Interviewer: The target is a TusA family sulfurtransferase from a Planctomycetaceae bacterium: MNGRDGVDVDLIPHHDAWDAGDLACGPMLLALKGRLERLALGQVFQLVTRDEGAPVDVPAWCRLTGHRLLRAAHPYYHLERRKD

The starting binder is an antibody Fv: VH: EVQLVESGAEVKKPGASVKVSCKASGYTFTNQVIHWVRQAPGQRLEWMGWIKLKAGKIKYSQKFQDRVTITRDTSASTAYMELSSLRSEDTAIYYCARTDTRTSSGGRSSAIPIIDYWGQGTLVTVSS VL: QSALTQPASVSGSPGQSITISCTGTSSDSYYVRFISWFQQHPGKAPKLMLYDVSRRPSGVSSRFSGSKSGNTASLTISGLQAEDEADYYCSSFTLSGKLVFGGGTKLTVL

In silico complex, binder last:
């Protein structure tokens, strides 16, 4: 079953979204940083990624950057933009 | 032009079941979500569950999941809510309501679900 | 034990401004980032007044405004009128895609 059509899956609201597909964690997180910088503080971003490392790497990246991880249910992640 | 029309009032005995319908009109089949929300006399709104009319995916409230069944008929643009093992405290007005998801243009992919239309409500009275 | 707490009642006189609060019960402010507000007159279905905290759907008076601060969203009605007397509910979607409502606030116009 393909979950890519699920950017609005389960009625979880968000201000922006990106389906990163199979991008490896490094390139994916670099692009994610740029995409989050387009949001205002407190806005919510939906990330979809199928990278096998994401369940470990996305939470760790949020801790490192200070962005809040609101929900992690691989391949879906909801992040709140915090301070730079 | 968008309307949600619910079936008529029902009077039921304890232990029976009730099935309320909600027909969407004024548009063709879409990727919309129909909620069921009830309100007992003088009480707050209580969410019971939702169904995606096209896909058929359902979410139930934990409170009602053992007694409620939500279904749909896509060819009739109709959602149904069936509540079983009725008790007197199930006496309430049962609403259907539509979620429309507001999206933004300009390179953003927002999804802001809102409830923009409500049915007129169906009074279900459970009495012995 | 609603996820959203509202005062049971508020009141005001015609022409005044009033504010109705909606506070999330957890320290996570997620619920109040996407608050909608509904007006419900007796015997009528609810009507959407605001969504995404402060956005007004078409046909809703600019007397209705919304804001949030911390874990509390607020509906403000300016220029209070008799027809504003109604019940008001805040609502939001949870992180599991479920819908929640506050307990409702009865607004009385004296």
């Amino acid at each position: 079953m393909n979950g890519r059509d699920g950017v609005d899956v389960d009625l979880i609201p968000h201000h922006d979204a990106w389906d990163a597909g199979d991008l490896a964690c490094g390139p994916m997180l670099l692009a994610l940083k740029g995409r989050l910088e387009r949001l205002a503080l407190g806005q919510v971003f939906q990330l979809v990624t199928r990278d096998e490392g994401a369940p470990v790497d996305v939470p760790a990246w949020c801790r490192l950057t200070g962005h809040r991880l609101l929900r992690a249910a691989h391949p879906y992640y909801h992040l709140e933009r915090r301070k730079d | 032009e968008v309307q949600l029309v619910e079936s008529g009032a029902e009077v039921k005995k304890p232990g029976a079941s009730v099935k309320v319908s909600c027909k969407a009109s004024g548009y063709t089949f879409t990727n919309q979500v129909i909620h069921w929300v009830r309100q007992a006399p003088g009480q707050r709104l209580e969410w019971m569950g939702w169904i995606k009319l096209k896909a058929g995916k359902i979410k139930y409230s934990q409170k009602f999941q053992d007694r409620v069944t939500i279904t749909r008929d896509t060819s009739a643009s109709t959602a149904y809510m069936e509540l079983s093992s009725l008790r007197s405290e199930d006496t309430a007005i049962y609403y259907c309501a539509r979620t429309d998801t507001r999206t933004s243009s300009g390179g953003r992919s927002s999804a802001i679900p809102i409830i923009d239309y409500w049915g007129q409500g169906t009074l279900v009275t459970v009495s012995s | 034990q609603s996820a959203l707490t509202q005062p049971a009642s508020v009141s005001g006189s015609p022409g005044q401004s009033i504010t109705i609060s909606c506070t999330g019960t957890s320290s996570d402010s997620y619920y109040v980032r996407f608050i909608s507000w509904f007006q419900q007159h007796p015997g009528k279905a609810p009507k959407l007044m605001l969504y995404d905290v402060s956005r007004r759907p078409s046909g809703v008076s600019s007397r209705f405004s919304g804001s949030k601060s911390g874990n509390t969203a607020s509906l403000t009605i300016s220029g209070l009128q008799a027809e504003d007397e109604a019940d008001y509910y805040c609502s939001s979607f949870t992180l599991s895609g479920k819908l929640v409502f506050g307990g409702g606030t009865k607004l009385t116009v004296l």

Where do they meet?

Designer: Around the target's Asp10 to Ala17 stretch and neighboring strand residues, including Val44, Leu70 and Glu80. H: and L: mark the binder's heavy and light chains, each numbered sequentially; unprefixed residues are the target's. All structures and binding effects here are computed, not measured, and may be mistaken.

Interviewer: Does H:S109K improve on the starting baseline?

Designer: No, predicted binding is on a par. This CDR-H3 position keeps its backbone hydrogen bond to Asp16 and loses contact with Ala17. The lysine forms no salt bridge with the aspartate.

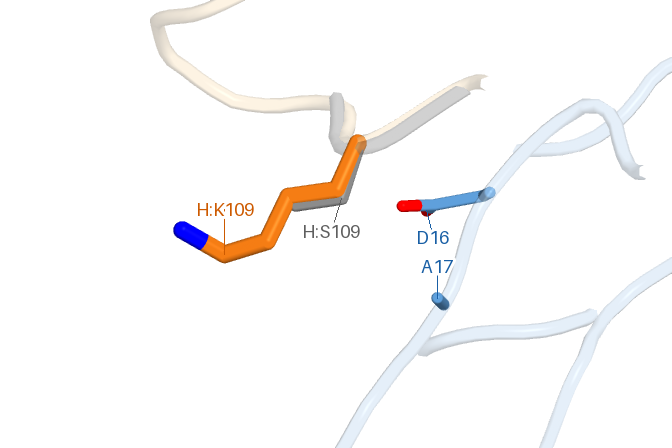
H:S109K by Asp16 and Ala17, with the old side chain gray, the new one orange and target residues blue. Each close-up shows one of several predicted models, with close polar atoms joined by dashes; the text counts only contacts that most of the models share.

Interviewer: Could H:A111E boost binding?

Designer: No, it likely stays level. Both residues lie against His14 and hydrogen-bond to it backbone to backbone. The added carboxylate finds no partner.

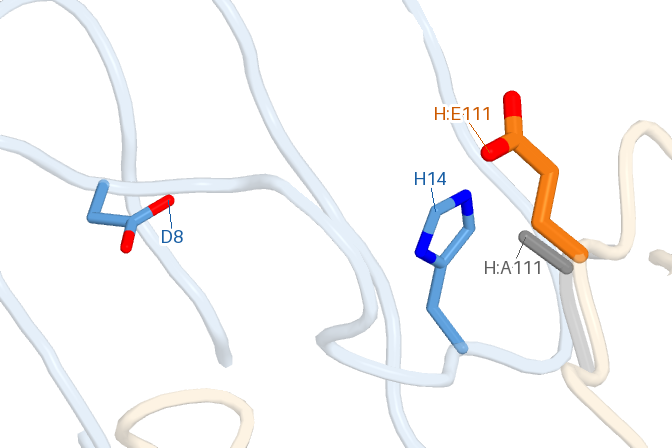
H:A111E with Asp8 and His14.

Interviewer: Is the binder worse after H:S109T/L:F93Y?

Designer: No, it is predicted to bind about the same. H:Thr109 adds a backbone hydrogen bond with Ala17, while L:Tyr93, in CDR-L3, rests on Leu11 and Pro13 as phenylalanine does. Neither replacement is kept.

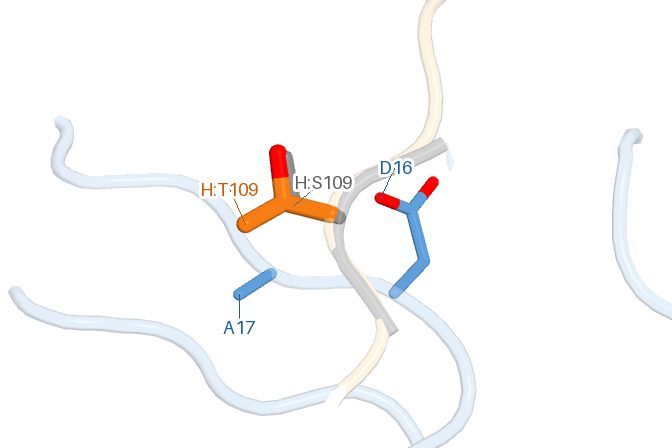
H:S109T beside Asp16 and Ala17.

Interviewer: Your call on H:T99L: keep, cut or indifferent?

Designer: Keep; predicted binding improves, making this the baseline. Both side chains, at the base of CDR-H3, only graze Leu11. Elsewhere H:Lys52 gains a salt bridge with Asp8 and some packing disappears. Leucine may settle the loop differently, but its own contacts don't explain the gain.

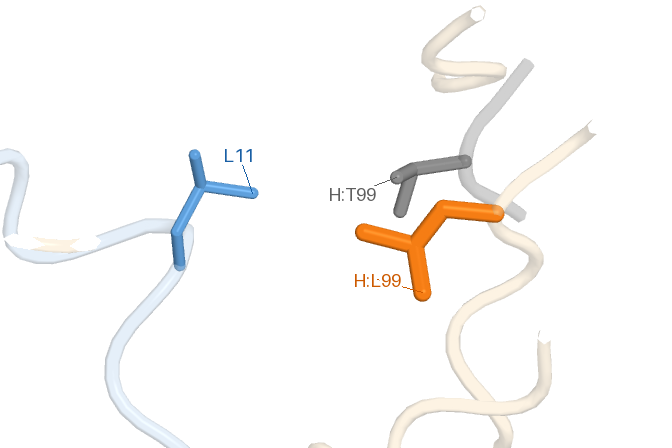
H:T99L near Leu11.

Interviewer: Does H:L99V improve on that baseline?

Designer: No, computed binding is comparable. The shorter valine loses even the faint touch on Leu11, so that contact seems dispensable. Leucine stays.

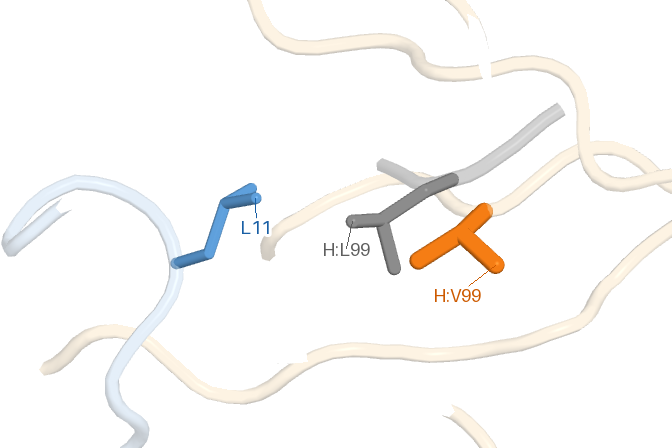
H:L99V near Leu11.

Interviewer: Could H:A111H strengthen binding?

Designer: No, it is expected to hold steady. Histidine preserves the His14 contacts, reaches Asp10 and hydrogen-bonds to its backbone, yet the extra reach brings no net benefit.

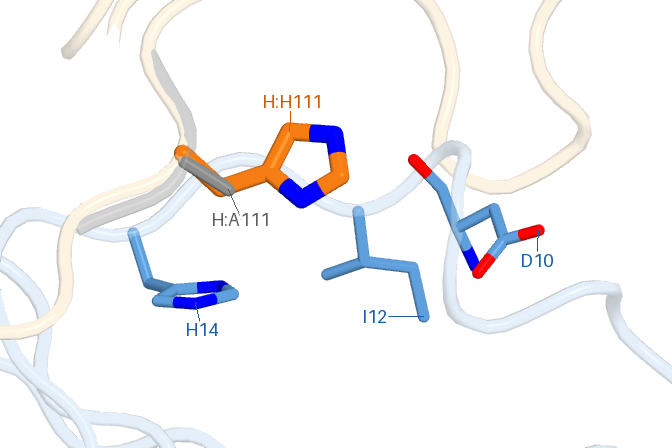
H:A111H with Asp10, Ile12 and His14.

Interviewer: Does H:A111K/L:V32I make a worse binder?

Designer: No, it is predicted to bind better and becomes the baseline. H:Lys111 retains the His14 contacts and hydrogen-bonds to Asp10's backbone; its positive charge plausibly suits this acidic loop. Position L:32, in CDR-L1, has no stable target contact either way. Since the replacements arrive together, neither can claim the credit.

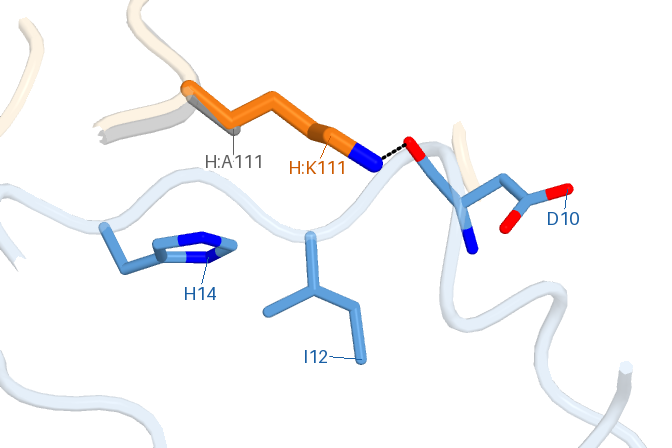
H:A111K with Asp10, Ile12 and His14.

Interviewer: Keep or cut L:S29Q?

Designer: Indifferent; predicted binding is flat, so serine stays. In CDR-L1, glutamine turns a glancing contact with Arg68 into a hydrogen bond, which may merely replace one with water.

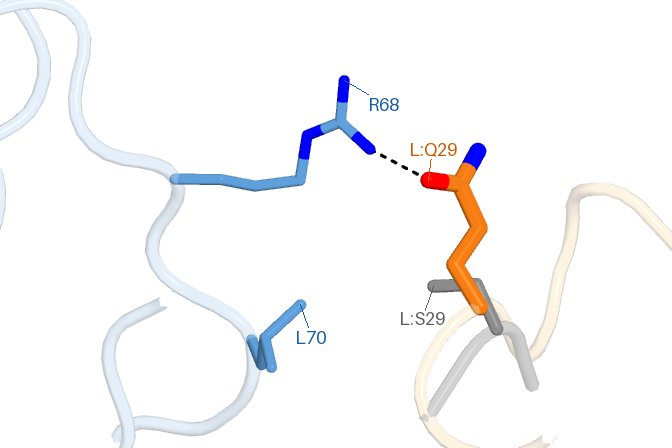
L:S29Q near Arg68 and Leu70.

Interviewer: Is H:K111T/L:Y30V an improvement over the baseline?

Designer: No, predicted binding declines. Threonine holds on to His14 and touches Pro13 but loses the bond to Asp10. In CDR-L1, L:Tyr30 nestles against Ile12, Pro13, Val44, Leu70 and His78 and hydrogen-bonds to Pro13's backbone, whereas valine only brushes Leu70. Either loss could matter.

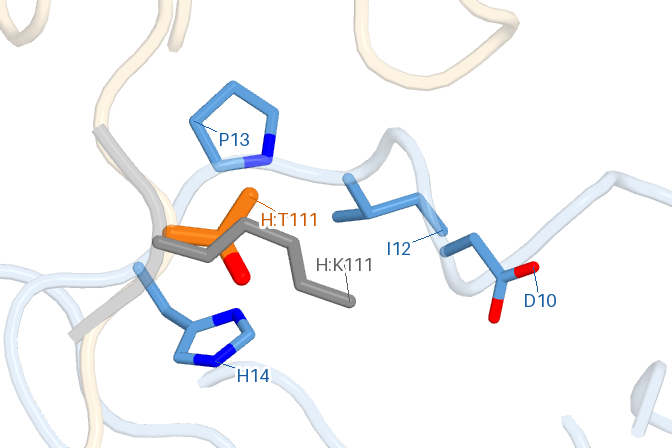
H:K111T with Asp10, Ile12, Pro13 and His14.

Interviewer: Might L:L95V boost binding?

Designer: No, it likely remains level. Leucine in CDR-L3 leans on Ile12 and Arg71; valine just skims them and Val7. Close packing here appears optional.

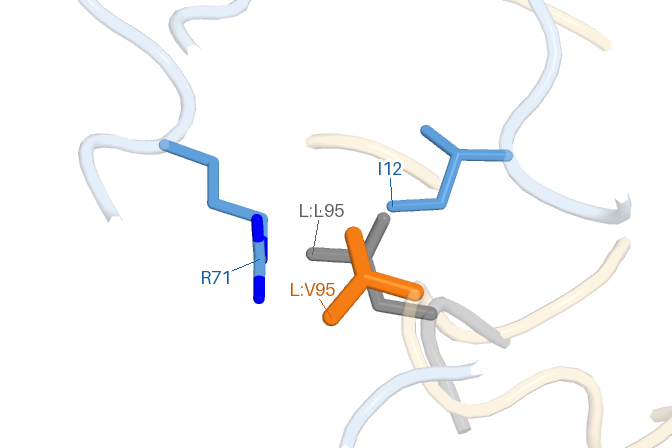
L:L95V beside Ile12 and Arg71.

Interviewer: Is binding weaker with H:P113F?

Designer: No, it is modelled as stronger, and this becomes the baseline. Proline in CDR-H3 contacts Pro13, while phenylalanine covers both Leu11 and Pro13. The broad ring probably buries more of this hydrophobic patch.

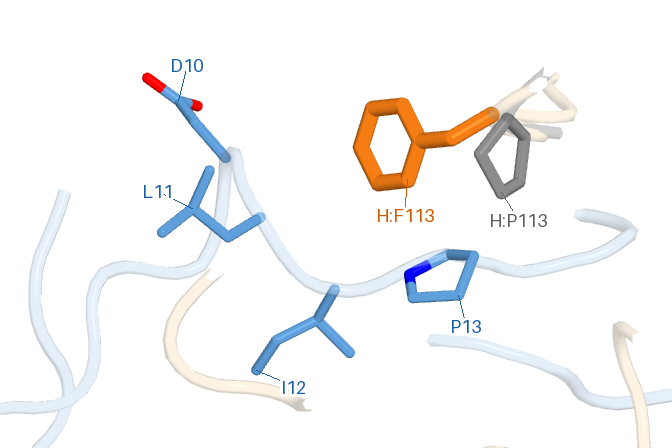
H:P113F with Asp10, Leu11, Ile12 and Pro13.

Interviewer: What is your call on L:Y31N?

Designer: Indifferent; expected binding is unchanged, so tyrosine stays. Neither residue at this CDR-L1 position engages the target consistently. Elsewhere, the baseline's salt bridge from H:Lys111 to Asp10 gives way to one from H:Lys52, and L:Tyr30 loses some contacts, without evident cost.

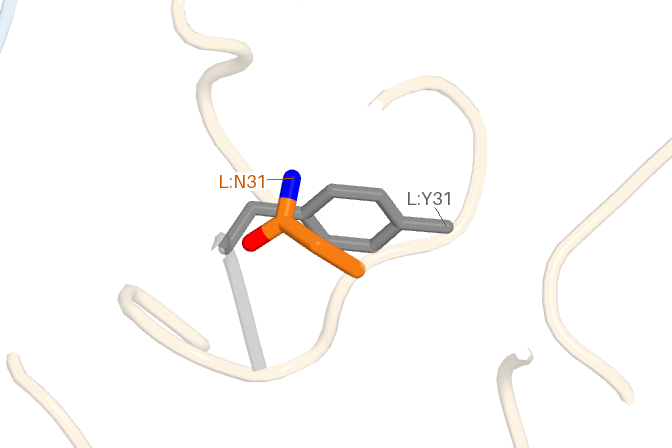
L:Y31N, with the old binder laid onto the new pose and no target residue close enough to draw.

Interviewer: Does L:Y30S/L:F34W bind better than the baseline?

Designer: No, predicted binding falls sharply. Serine gives up everything L:Tyr30 touches. Also in CDR-L1, tryptophan keeps L:Phe34's contacts with Pro13, His15 and Val44 but loses His14. Salt bridges to Asp10 and Glu80 vanish too. I suspect the missing tyrosine, though the bulkier tryptophan may share the blame.

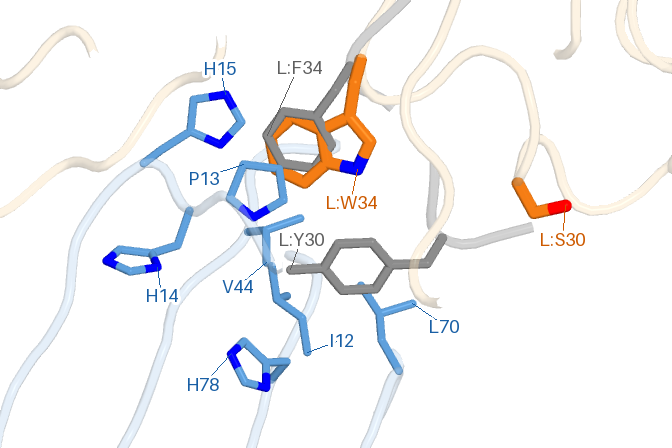
L:Y30S/L:F34W among Ile12, Pro13, His14, His15, Val44, Leu70 and His78.

Interviewer: Could H:K57R raise affinity?

Designer: No, it likely reduces it. In CDR-H2, lysine hardly reaches Asp8, and arginine forms a salt bridge with it. However, H:Lys111 loses both bonds to Asp10, and H:Ser109 its backbone bond with Ala17. The new pairing may come at the expense of CDR-H3's fit.

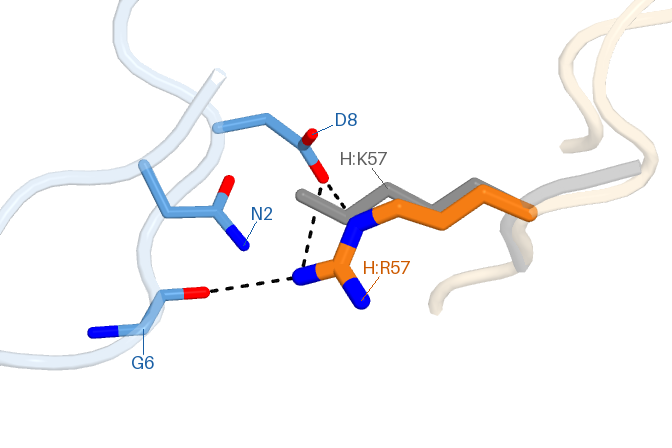
H:K57R near Asn2, Gly6 and Asp8, with the old binder laid onto the new pose.

Interviewer: Is the binder worse with H:K111R?

Designer: No, it is predicted to bind much the same, and lysine stays. Arginine preserves the Asp10 salt bridge and His14 contacts, while hydrogen-bonding to the backbones of Val9 and Ile12 instead of Asp10's. Either long, positive side chain seems to fit.

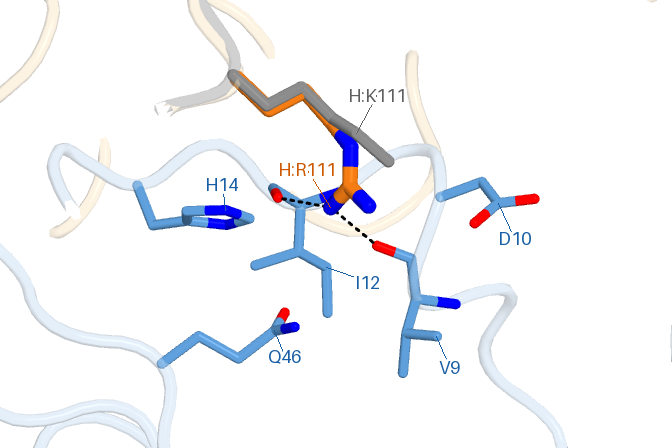
H:K111R with Val9, Asp10, Ile12, His14 and Gln46.

Interviewer: Keep or cut H:F113V?

Designer: Cut; predicted binding worsens. Valine still meets Leu11 and Pro13, but presumably covers less of them than the ring does. Contacts also shift elsewhere, with the framework residue L:Lys68 losing its salt bridge to Glu80.

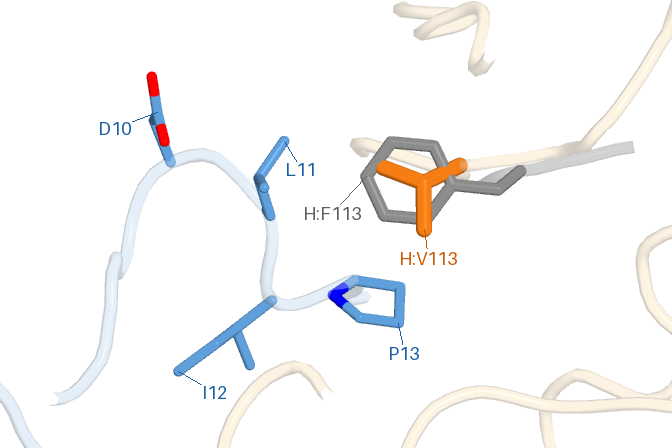
H:F113V with Asp10, Leu11, Ile12 and Pro13.

Interviewer: Does L:Y30V alone improve on the baseline?

Designer: No, computed binding declines. Valine makes no lasting target contact, forfeiting the tyrosine's packing and its bond to Pro13. L:Arg33 also loses packing against Leu70 and Glu80. This isolates the position and suggests that removing the tyrosine contributes to both earlier paired setbacks.

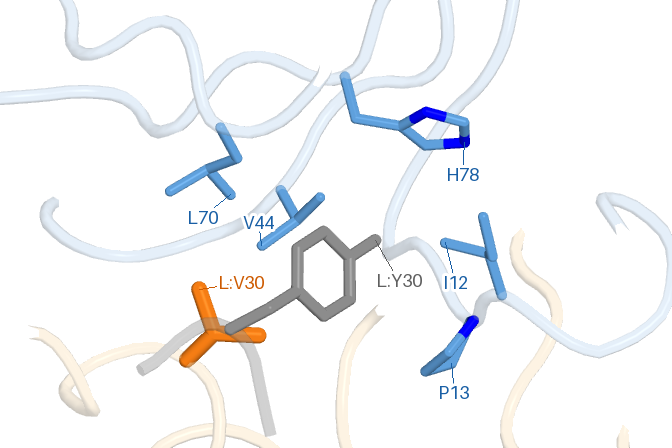
L:Y30V with Ile12, Pro13, Val44, Leu70 and His78.

Interviewer: Which design comes out best overall?

Designer: The one carrying H:T99L/H:A111K/H:P113F/L:V32I, predicted to bind far better than the start, with a confidently modelled interface: VH: EVQLVESGAEVKKPGASVKVSCKASGYTFTNQVIHWVRQAPGQRLEWMGWIKLKAGKIKYSQKFQDRVTITRDTSASTAYMELSSLRSEDTAIYYCARLDTRTSSGGRSSKIFIIDYWGQGTLVTVSS VL: QSALTQPASVSGSPGQSITISCTGTSSDSYYIRFISWFQQHPGKAPKLMLYDVSRRPSGVSSRFSGSKSGNTASLTISGLQAEDEADYYCSSFTLSGKLVFGGGTKLTVL

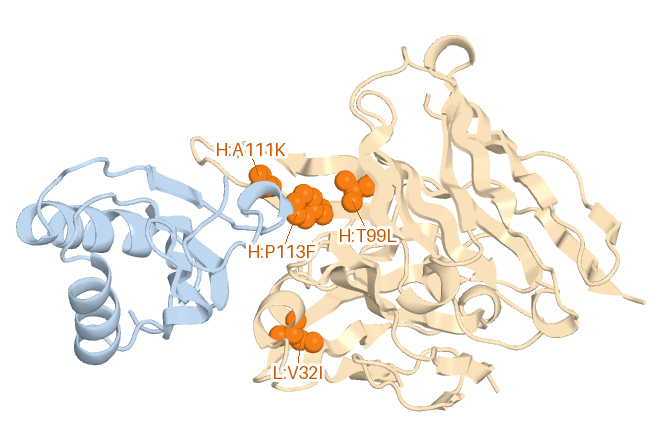
The final complex, with the target pale blue, the binder pale orange and side chains that differ from the start as orange spheres.

Interviewer: So what does this target want from a binder?

Designer: The predictions favor aromatic rings around Pro13: phenylalanine at H:113, spanning to Leu11, and tyrosine at L:30, combining broad packing with a backbone hydrogen bond. L:Phe34 covers Pro13 to His15 and Val44, though it is never varied alone.

Around that core, they favor lysine or arginine at H:111, facing Asp10, and leucine or valine at H:99. CDR-H3 backbone bonds along His14 to Ala17, and salt bridges from L:Arg33 and L:Lys68 to Glu80, complete the modelled grip.

They argue against shrinking L:Tyr30 or H:Phe113, and against arginine at H:57. An extra polar contact is not enough by itself: those gained with Arg68 and Asp8 through L:S29Q and H:K57R bring no predicted improvement.